Designing an antibody against a DUF3450 family protein

How does an antibody grip helices crowded with charge? The site on this target, a DUF3450 family protein from Cytophagales (possibly just one domain), mixes lysines, arginines and acids with scattered tyrosines and aliphatic residues. A binder must accommodate the charges while finding nonpolar surface to bury. All structures and binding effects here are computed, not measured, and may be mistaken.

Target sequence: MKKLFTIALLVFSLGSLPAMAQNVGKKEARAIEKAEKQLDKEIQKEHKATTKYLANKKKLKKYNRDYTKSSRKFERQKRREVLSPRDIRSWEADLDKQAKRIEKLEDEIAAYHRQYGKSN

Starting antibody Fv: VH: QVQLPESGPRLVKPSETLSLTCSVSGESITKIGSTWTWIRQHPGKGLEWIGNISYTGRTHYSPSLKTRLTISIDTSKNQFYLRLNSATAADTAVYYCARADKEYFEDGGSAHKMDVWGQGTTVTVSS VL: DIVMTQSPLSLPVTPGEPASISCRSSQSLLDVLGDNLLDWYLQKPGQSPQLLIYLASKRASGVPDRFSGSGSGTYFTLKISRVEAEDVGVYYCMQDLEYPYTFGQGTKVEIK

Co-folded model of the target and the binder:
């Protein structure tokens, strides 16, 4: 098909194509190129979002494990009464920071599902 | 031992605000990962989740009540509250508060579970 | 909203016999971490609800091992291996995958 178009264009090189037909063909080619460019941008945007979602799933598992370890250590030390009031406040501040970080990941994962409509 | 007694007026007039208090004893309402929940049960009917508030102050409301509903927390009194504006007879129910505790697992999973419930308080909306 | 449908709605039982309650959800309850966010509650006559099962299959603290939960996705089952008289009441399944959280209609378990 493209070779036939190339041959047809070579044949028509002895006579001029109508300027209006050439202009319409160029307009269509530019419109197709713009549409393809826009589609590419949207595919890349979704790919980036999906990549971040997969990373956030991994982080969520890791952060849940980290929280579990920290919380158990804190509870053991409290039971043994080896922590000052300042130590307890420091542990609670760290655990609160960890919990908020987890909450942020959960919110981001939920936002991805709302936009792209799939849970794993 | 954690306990969650509900309190408030038992009779509310139509168009007035239904207001309830859940008093938390046996632990801090700011316990990390906790979410404080309101559930109601209409006469002879099943359970209906109405909303919650996290220890960080984030709220979620049932869509059917969202325009009339406010849930709030007072950490100094260790209490959380239900406020439902423009009450109607359809709001007549037993109201429960509950703690949703977050459990984290070594395998990286987690769970929310409503493991402690109040005794319930009956609210009647009637002229 | 996720619709939760229980079956049966009424379950007469004979003590010592097994019992089974099913719960179906209008969409999958599987979360991003691979857990099923389905809980079971029992409301005994004149009492507030109590948690029996969470994550479809984990027993809450103090719940006897005659209670077991199973299922995945959209279909879940609560089983009582040998019903006791104290097991009477209304059983509810609940999803906590997405807001608003929703309960099934309840299954009333009572002695024949």
């Amino acid at each position: 098909m493209k070779k036939l178009f190339t041959i047809a264009l070579l044949v028509f090189s002895l006579g001029s194509l109508p300027a209006m037909a050439q202009n319409v063909g160029k307009k269509e080619a530019r419109a197709i190129e713009k549409a393809e460019k826009q589609l590419d941008k949207e595919i890349q945007k979704e790919h980036k979002a999906t990549t971040k979602y997969l990373a956030n799933k991994k982080k969520l598992k890791k952060y849940n494990r980290d929280y579990t370890k920290s919380s158990r250590k804190f509870e053991r030390q409290k039971r043994r009464e080896v922590l000052s009031p300042r130590d307890i406040r420091s542990w609670e501040a760290d655990l609160d920071k960890q919990a908020k970080r987890i909450e942020k990941l959960e919110d981001e994962i939920a936002a991805y599902h709302r936009q792209y409509g799939k849970s794993n | 031992q954690v306990q969650l007694p509900e309190s408030g007026p038992r009779l509310v007039k139509p168009s007035e605000t239904l207001s309830l208090t859940c008093s938390v004893s046996g632990e801090s309402i700011t316990k990390i990962g906790s979410t404080w929940t309101w559930i109601r049960q209409h006469p002879g009917k099943g359970l209906e989740w109405i909303g919650n508030i996290s220890y960080t102050g984030r709220t979620h409301y049932s869509p059917s009540l969202k325009t009339r509903l406010t849930i709030s927390i007072d950490t100094s009194k260790n209490q959380f509250y239900l406020r439902l504006n423009s009450a109607t007879a359809a709001d007549t129910a037993v109201y429960y508060c509950a703690r949703a505790d977050k459990e984290y697992f070594e395998d990286g999973g987690s769970a929310h579970k409503m493991d402690v419930w109040g005794q319930g308080t009956t609210v009647t909306v009637s002229s | 909203d996720i619709v939760m449908t229980q079956s049966p709605l009424s379950l007469p039982v004979t003590p010592g016999e097994p019992a089974s309650i099913s719960c179906r959800s209008s969409q999958s309850l599987l979360d991003v971490l691979g857990d099923n966010l389905l809980d079971w509650y029992l409301q005994k006559p004149g009492q507030s609800p109590q948690l029996l099962i969470y994550l479809a299959s984990k027993r809450a603290s103090g719940v006897p091992d005659r209670f077991s939960g199973s299922g995945s996705g959209t279909y879940f089952t609560l089983k009582i291996s040998r019903v006791e008289a104290e097991d009477v009441g209304v059983y509810y399944c609940m999803q906590d995958l997405e807001y608003p959280y929703t309960f099934g209609q309840g299954t009333k378990v009572e002695i024949k």

Numbering runs sequentially along each chain. Each round alters the incumbent, the best design so far.

1. Heavy-chain Arg58 forms salt bridges with target Glu103 and Asp107, while light-chain Val32 rests against target Tyr53, Lys57 and Ile109. Would heavy-chain Arg58Tyr + light-chain Val32Tyr make a stronger or a weaker candidate? Prediction: far weaker. No reliable binding arrangement emerges. Lost charge pairing or crowding around the former valine could be responsible. The starting design stays.

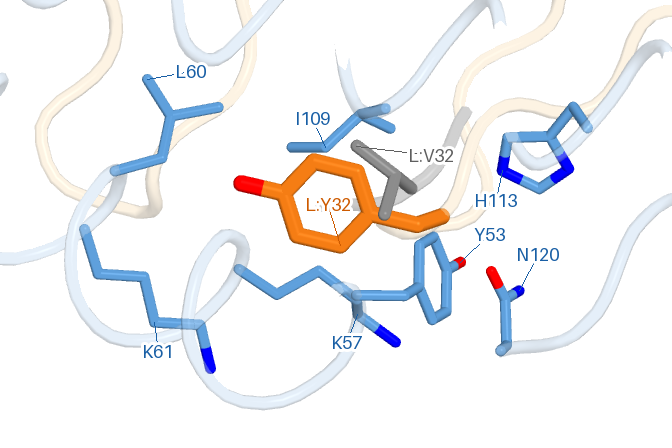
Light-chain Val32Tyr near target Tyr53, Lys57 and Ile109, with the old side chain gray, the new one orange and target residues blue. Only one of the repeated predictions is pictured each time, with dashes for its possible hydrogen bonds; the text counts only contacts that most of the models share.

2. Heavy-chain Arg58 still pairs with target Glu103 and Asp107; light-chain Leu37 has no lasting target contact. Does heavy-chain Arg58Lys + light-chain Leu37Arg bind less well than the incumbent? Prediction: no, it binds better, and both substitutions carry forward. The lysine keeps only the Asp107 salt bridge, and the new arginine finds no stable partner. Positive charge still meets the acidic patch, but the contacts do not explain the gain.

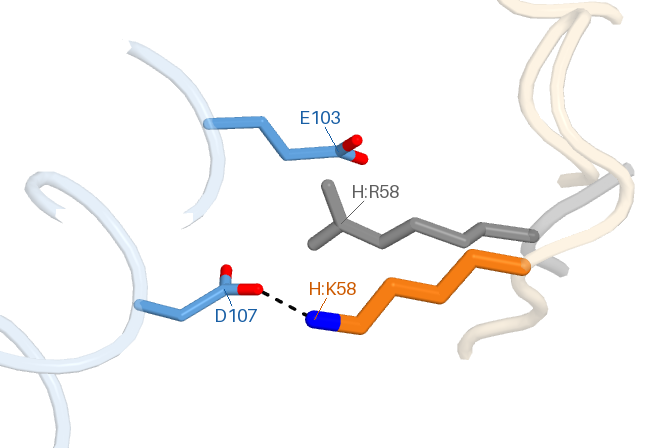
Heavy-chain Arg58Lys beside target Glu103 and Asp107.

3. Heavy-chain Ser110 grazes target Asn64 and Glu106, and light-chain Val32 lies against target Tyr53, Lys57 and Ile109. What happens to binding with heavy-chain Ser110Thr + light-chain Val32Ile? Prediction: it weakens, so the incumbent stays. Both residues keep their neighbours, while heavy-chain Tyr104 loses a backbone hydrogen bond to target Thr68. The added methyl groups may disturb the fit, though neither can be singled out.

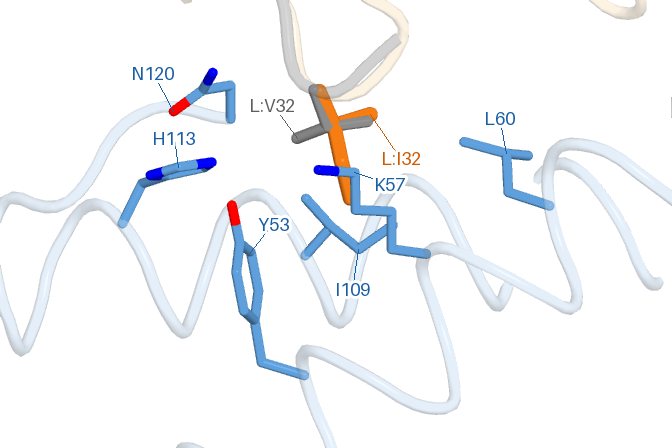
Light-chain Val32Ile near target Tyr53, Lys57 and Ile109.

4. Heavy-chain Ile32, in CDR-H1, nestles against target Tyr67, Glu92, Leu95 and Asp96. Would Ile32Leu be a stronger or a weaker candidate? Prediction: far weaker, and it is dropped. Leucine retains Leu95 and Asp96 but loses Tyr67 and Glu92. These isomers differ in where they branch, so the surface probably selects for shape as well as hydrophobicity.

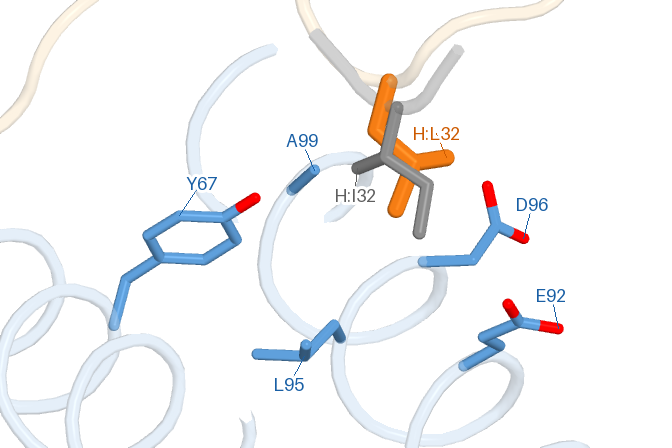
Heavy-chain Ile32Leu among target Tyr67, Glu92, Leu95 and Asp96.

5. In CDR-H3, heavy-chain Tyr104 sits against target Asn64, Tyr67 and Ile102, and both it and heavy-chain Phe105 make backbone hydrogen bonds to target Thr68. Does Tyr104Ala + Phe105Leu bind less well than the incumbent? Prediction: yes, far less well, and the pair is discarded. The model cannot place the antibody with confidence. Alanine probably leaves a gap where the tyrosine ring lay, although losing phenylalanine may also matter.

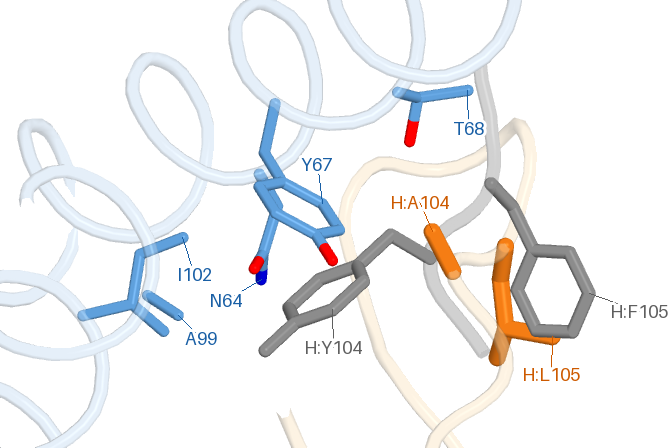
Heavy-chain Tyr104Ala + Phe105Leu near target Asn64, Tyr67, Thr68 and Ile102.

6. Heavy-chain Gly109 only brushes target Asn64. What happens to binding with Gly109Thr? Prediction: it is roughly unchanged, and glycine stays. Threonine makes the same marginal contact, suggesting room for a small side chain. The backbone bond from heavy-chain Tyr104 to target Thr68 disappears again, so its loss alone is unlikely to explain round 3.

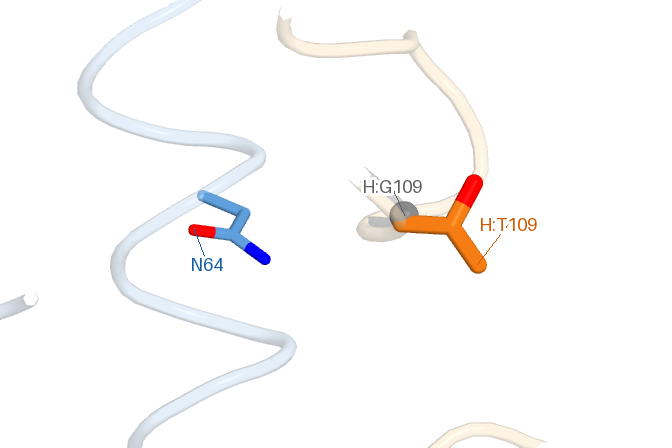
Heavy-chain Gly109Thr beside target Asn64.

7. Light-chain Leu33, in CDR-L1, leans on target Leu60 and Lys61. Would Leu33Phe be a stronger or a weaker candidate? Prediction: stronger, and it becomes the incumbent. The ring lies against target Lys57 and Leu60, plausibly suiting leucine and the hydrocarbon stem of lysine. CDR-H3 contacts also shift: heavy-chain Phe105 and Gly109 gain backbone hydrogen bonds to target Asn64, those to target Thr68 disappear, and heavy-chain Glu106 trades packing against target Arg72 for Arg65. The benefit may therefore be partly indirect.

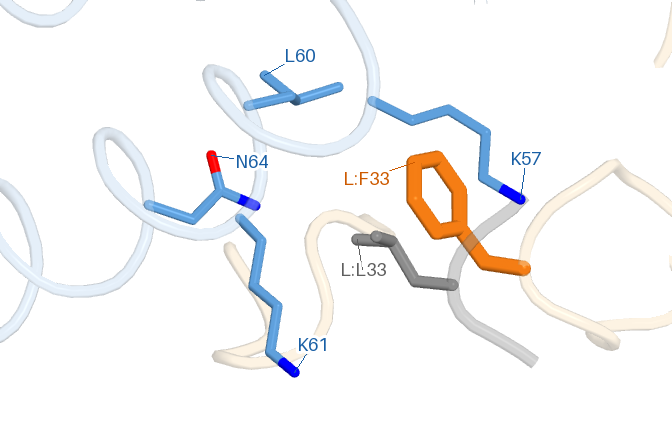
Light-chain Leu33Phe near target Lys57, Leu60, Lys61 and Asn64.

8. Heavy-chain Lys58 pairs with target Asp107, and heavy-chain Tyr104 meets target Asn64, Tyr67 and Ile102. Does Lys58His + Tyr104Phe bind less well than the incumbent? Prediction: yes, less well, so neither is kept. Phenylalanine preserves the packing, but histidine, shorter and mostly uncharged, loses the salt bridge. Heavy-chain Tyr55 also loses its hydrogen bond to target Asp96, while light-chain Gln27 gains one to target Lys118. A loosened CDR-H2 is a plausible cause, though the missing hydroxyl could contribute.

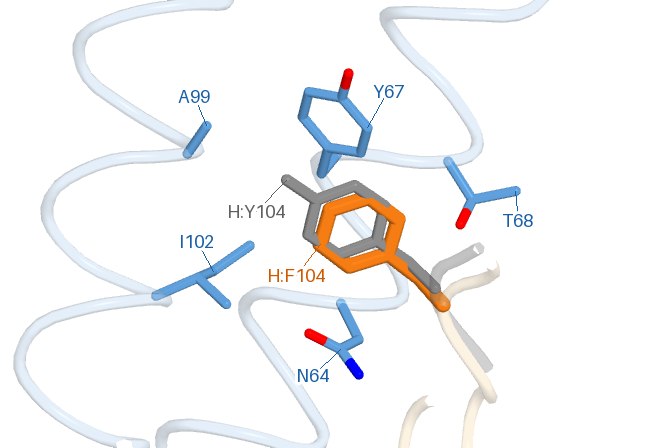
Heavy-chain Tyr104Phe near target Asn64, Tyr67 and Ile102.

9. Heavy-chain Ser110 skims target Glu106, and light-chain Leu97 has no consistent target partner. What happens to binding with heavy-chain Ser110Ile + light-chain Leu97Ile? Prediction: essentially nothing, and the incumbent stays. Heavy-chain Ile110 now meets target Leu60 and Glu106, and light-chain Ile97 reaches target His113. Heavy-chain His112 gains a hydrogen bond to target Glu106, and light-chain Phe33 reaches target Ile109. Extra contacts need not help; perhaps burying polar groups offsets them.

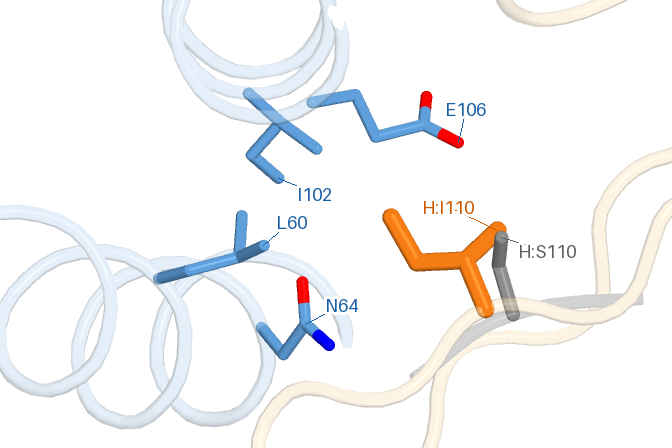
Heavy-chain Ser110Ile near target Leu60 and Glu106.

10. Heavy-chain Asp107 lightly touches target Lys61, while light-chain Glu98, in CDR-L3, forms a salt bridge with target Lys118. Would heavy-chain Asp107Gln + light-chain Glu98Tyr be a stronger or a weaker candidate? Prediction: weaker, and it is set aside. Glutamine remains marginal; tyrosine exchanges the salt bridge for a hydrogen bond to target His113 and packing against target Arg114. Removing both acids near basic residues may be costly, but their effects cannot be separated.

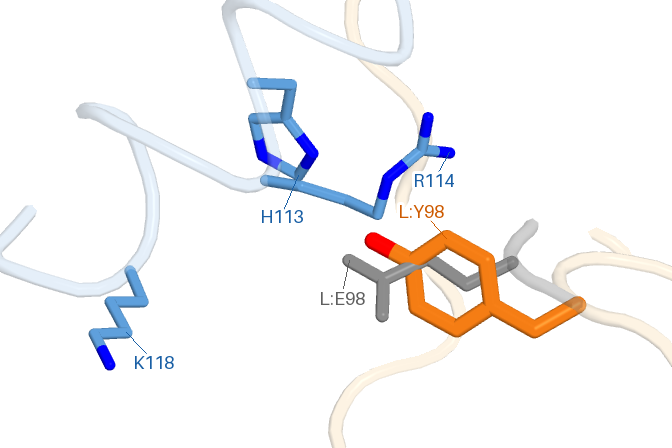
Light-chain Glu98Tyr near target His113, Arg114 and Lys118.

11. Heavy-chain Ile32 rests on target Tyr67, Leu95 and Asp96, and heavy-chain Gly108 makes a backbone hydrogen bond to target Asn64. Does Ile32Arg + Gly108Glu bind less well than the incumbent? Prediction: yes, far less well, with no dependable bound structure, so the incumbent stays. Either long, charged side chain could be disruptive, one replacing fitted nonpolar packing and the other crowding a close backbone approach.

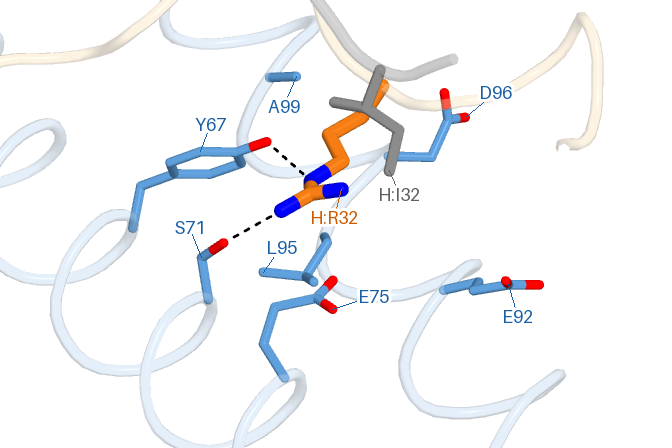
Heavy-chain Ile32Arg near target Tyr67, Glu92, Leu95 and Asp96.

12. Heavy-chain Gly108 again offers its backbone to target Asn64. What happens to binding with Gly108Thr alone? Prediction: it gets much weaker, and glycine stays. The residue's own hydrogen bond survives, but heavy-chain Tyr104 and Phe105 both lose their hold on Asn64, while heavy-chain Glu106 gains packing against target Thr68. Glycine probably permits a loop shape or closeness that larger residues cannot.

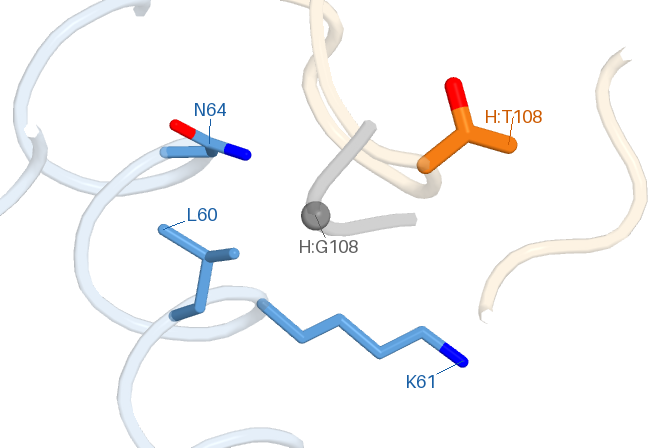
Heavy-chain Gly108Thr near target Leu60, Lys61 and Asn64.

13. Light-chain Glu98 pairs with Lys118, in a target loop. Would Glu98Gly be a stronger or a weaker candidate? Prediction: neither; it seems equivalent, and glutamate stays. Glycine makes no lasting contact, so the salt bridge appears dispensable, perhaps because water competes for it. That points to the added tyrosine or the heavy-chain substitution as the likelier problem in round 10.

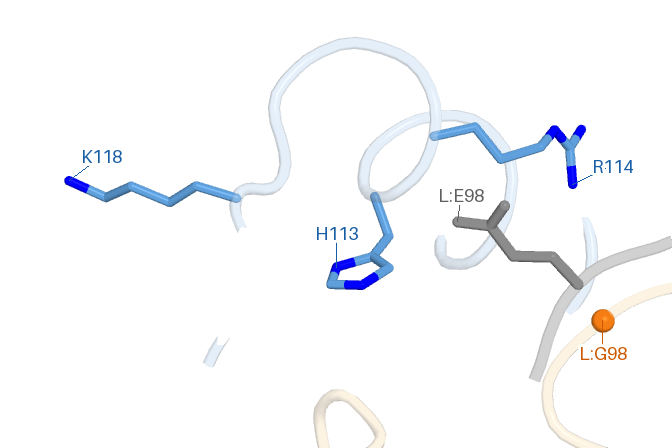
Light-chain Glu98Gly near target His113, Arg114 and Lys118.

14. Heavy-chain Tyr104 lies against target Asn64, Tyr67 and Ile102, while light-chain Leu97 has no regular contact. Does heavy-chain Tyr104Asp + light-chain Leu97Trp bind less well than the incumbent? Prediction: yes, far less well, and it is dropped. No convincing complex is modelled. Aspartate probably suits this largely nonpolar patch poorly, although the bulky tryptophan could also interfere.

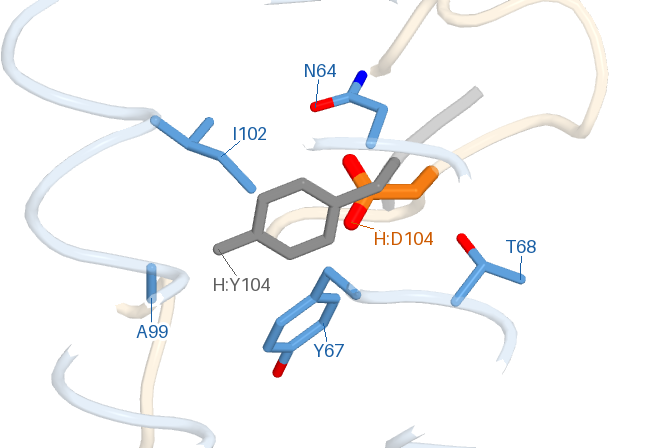
Heavy-chain Tyr104Asp, overlaid on the incumbent's pose, near target Asn64, Tyr67 and Ile102.

The best design is the incumbent from round 7, carrying heavy-chain Arg58Lys + light-chain Leu37Arg + light-chain Leu33Phe. It is predicted to bind far better than the start, with moderate confidence in the modelled interface.

Final sequence: VH: QVQLPESGPRLVKPSETLSLTCSVSGESITKIGSTWTWIRQHPGKGLEWIGNISYTGKTHYSPSLKTRLTISIDTSKNQFYLRLNSATAADTAVYYCARADKEYFEDGGSAHKMDVWGQGTTVTVSS VL: DIVMTQSPLSLPVTPGEPASISCRSSQSLLDVFGDNRLDWYLQKPGQSPQLLIYLASKRASGVPDRFSGSGSGTYFTLKISRVEAEDVGVYYCMQDLEYPYTFGQGTKVEIK

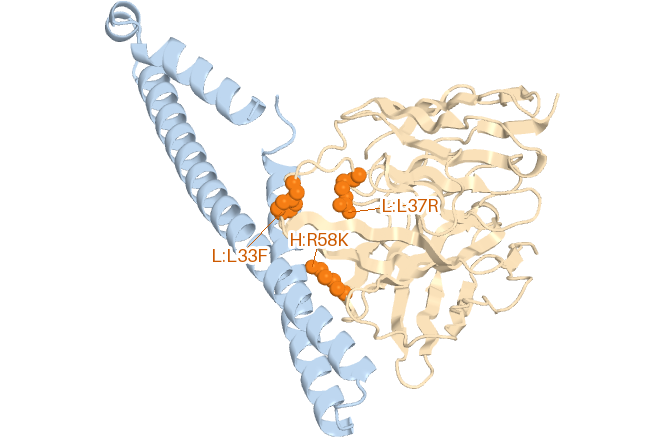
The final complex, with the target pale blue, the binder pale orange and side chains that differ from the start as orange spheres.

So what does this target want? The predictions favor fitted nonpolar contacts: heavy-chain Ile32 against target Tyr67 and Leu95, light-chain Phe33 against target Lys57 and Leu60, and heavy-chain Gly108 beside target Asn64. Evidence from paired substitutions also favors an aromatic ring at heavy-chain 104, a compact valine at light-chain 32, and a positive charge at heavy-chain 58 facing target Asp107. Heavy-chain Lys102 and Glu106 pair with target Glu106 and Arg72, respectively, but their importance is untested.

Heavy-chain 109 and light-chain 98 appear more forgiving. The predictions argue against reshaping heavy-chain Ile32, enlarging heavy-chain Gly108, replacing the heavy-chain Tyr104 ring with something small or charged, and assuming that every added contact helps.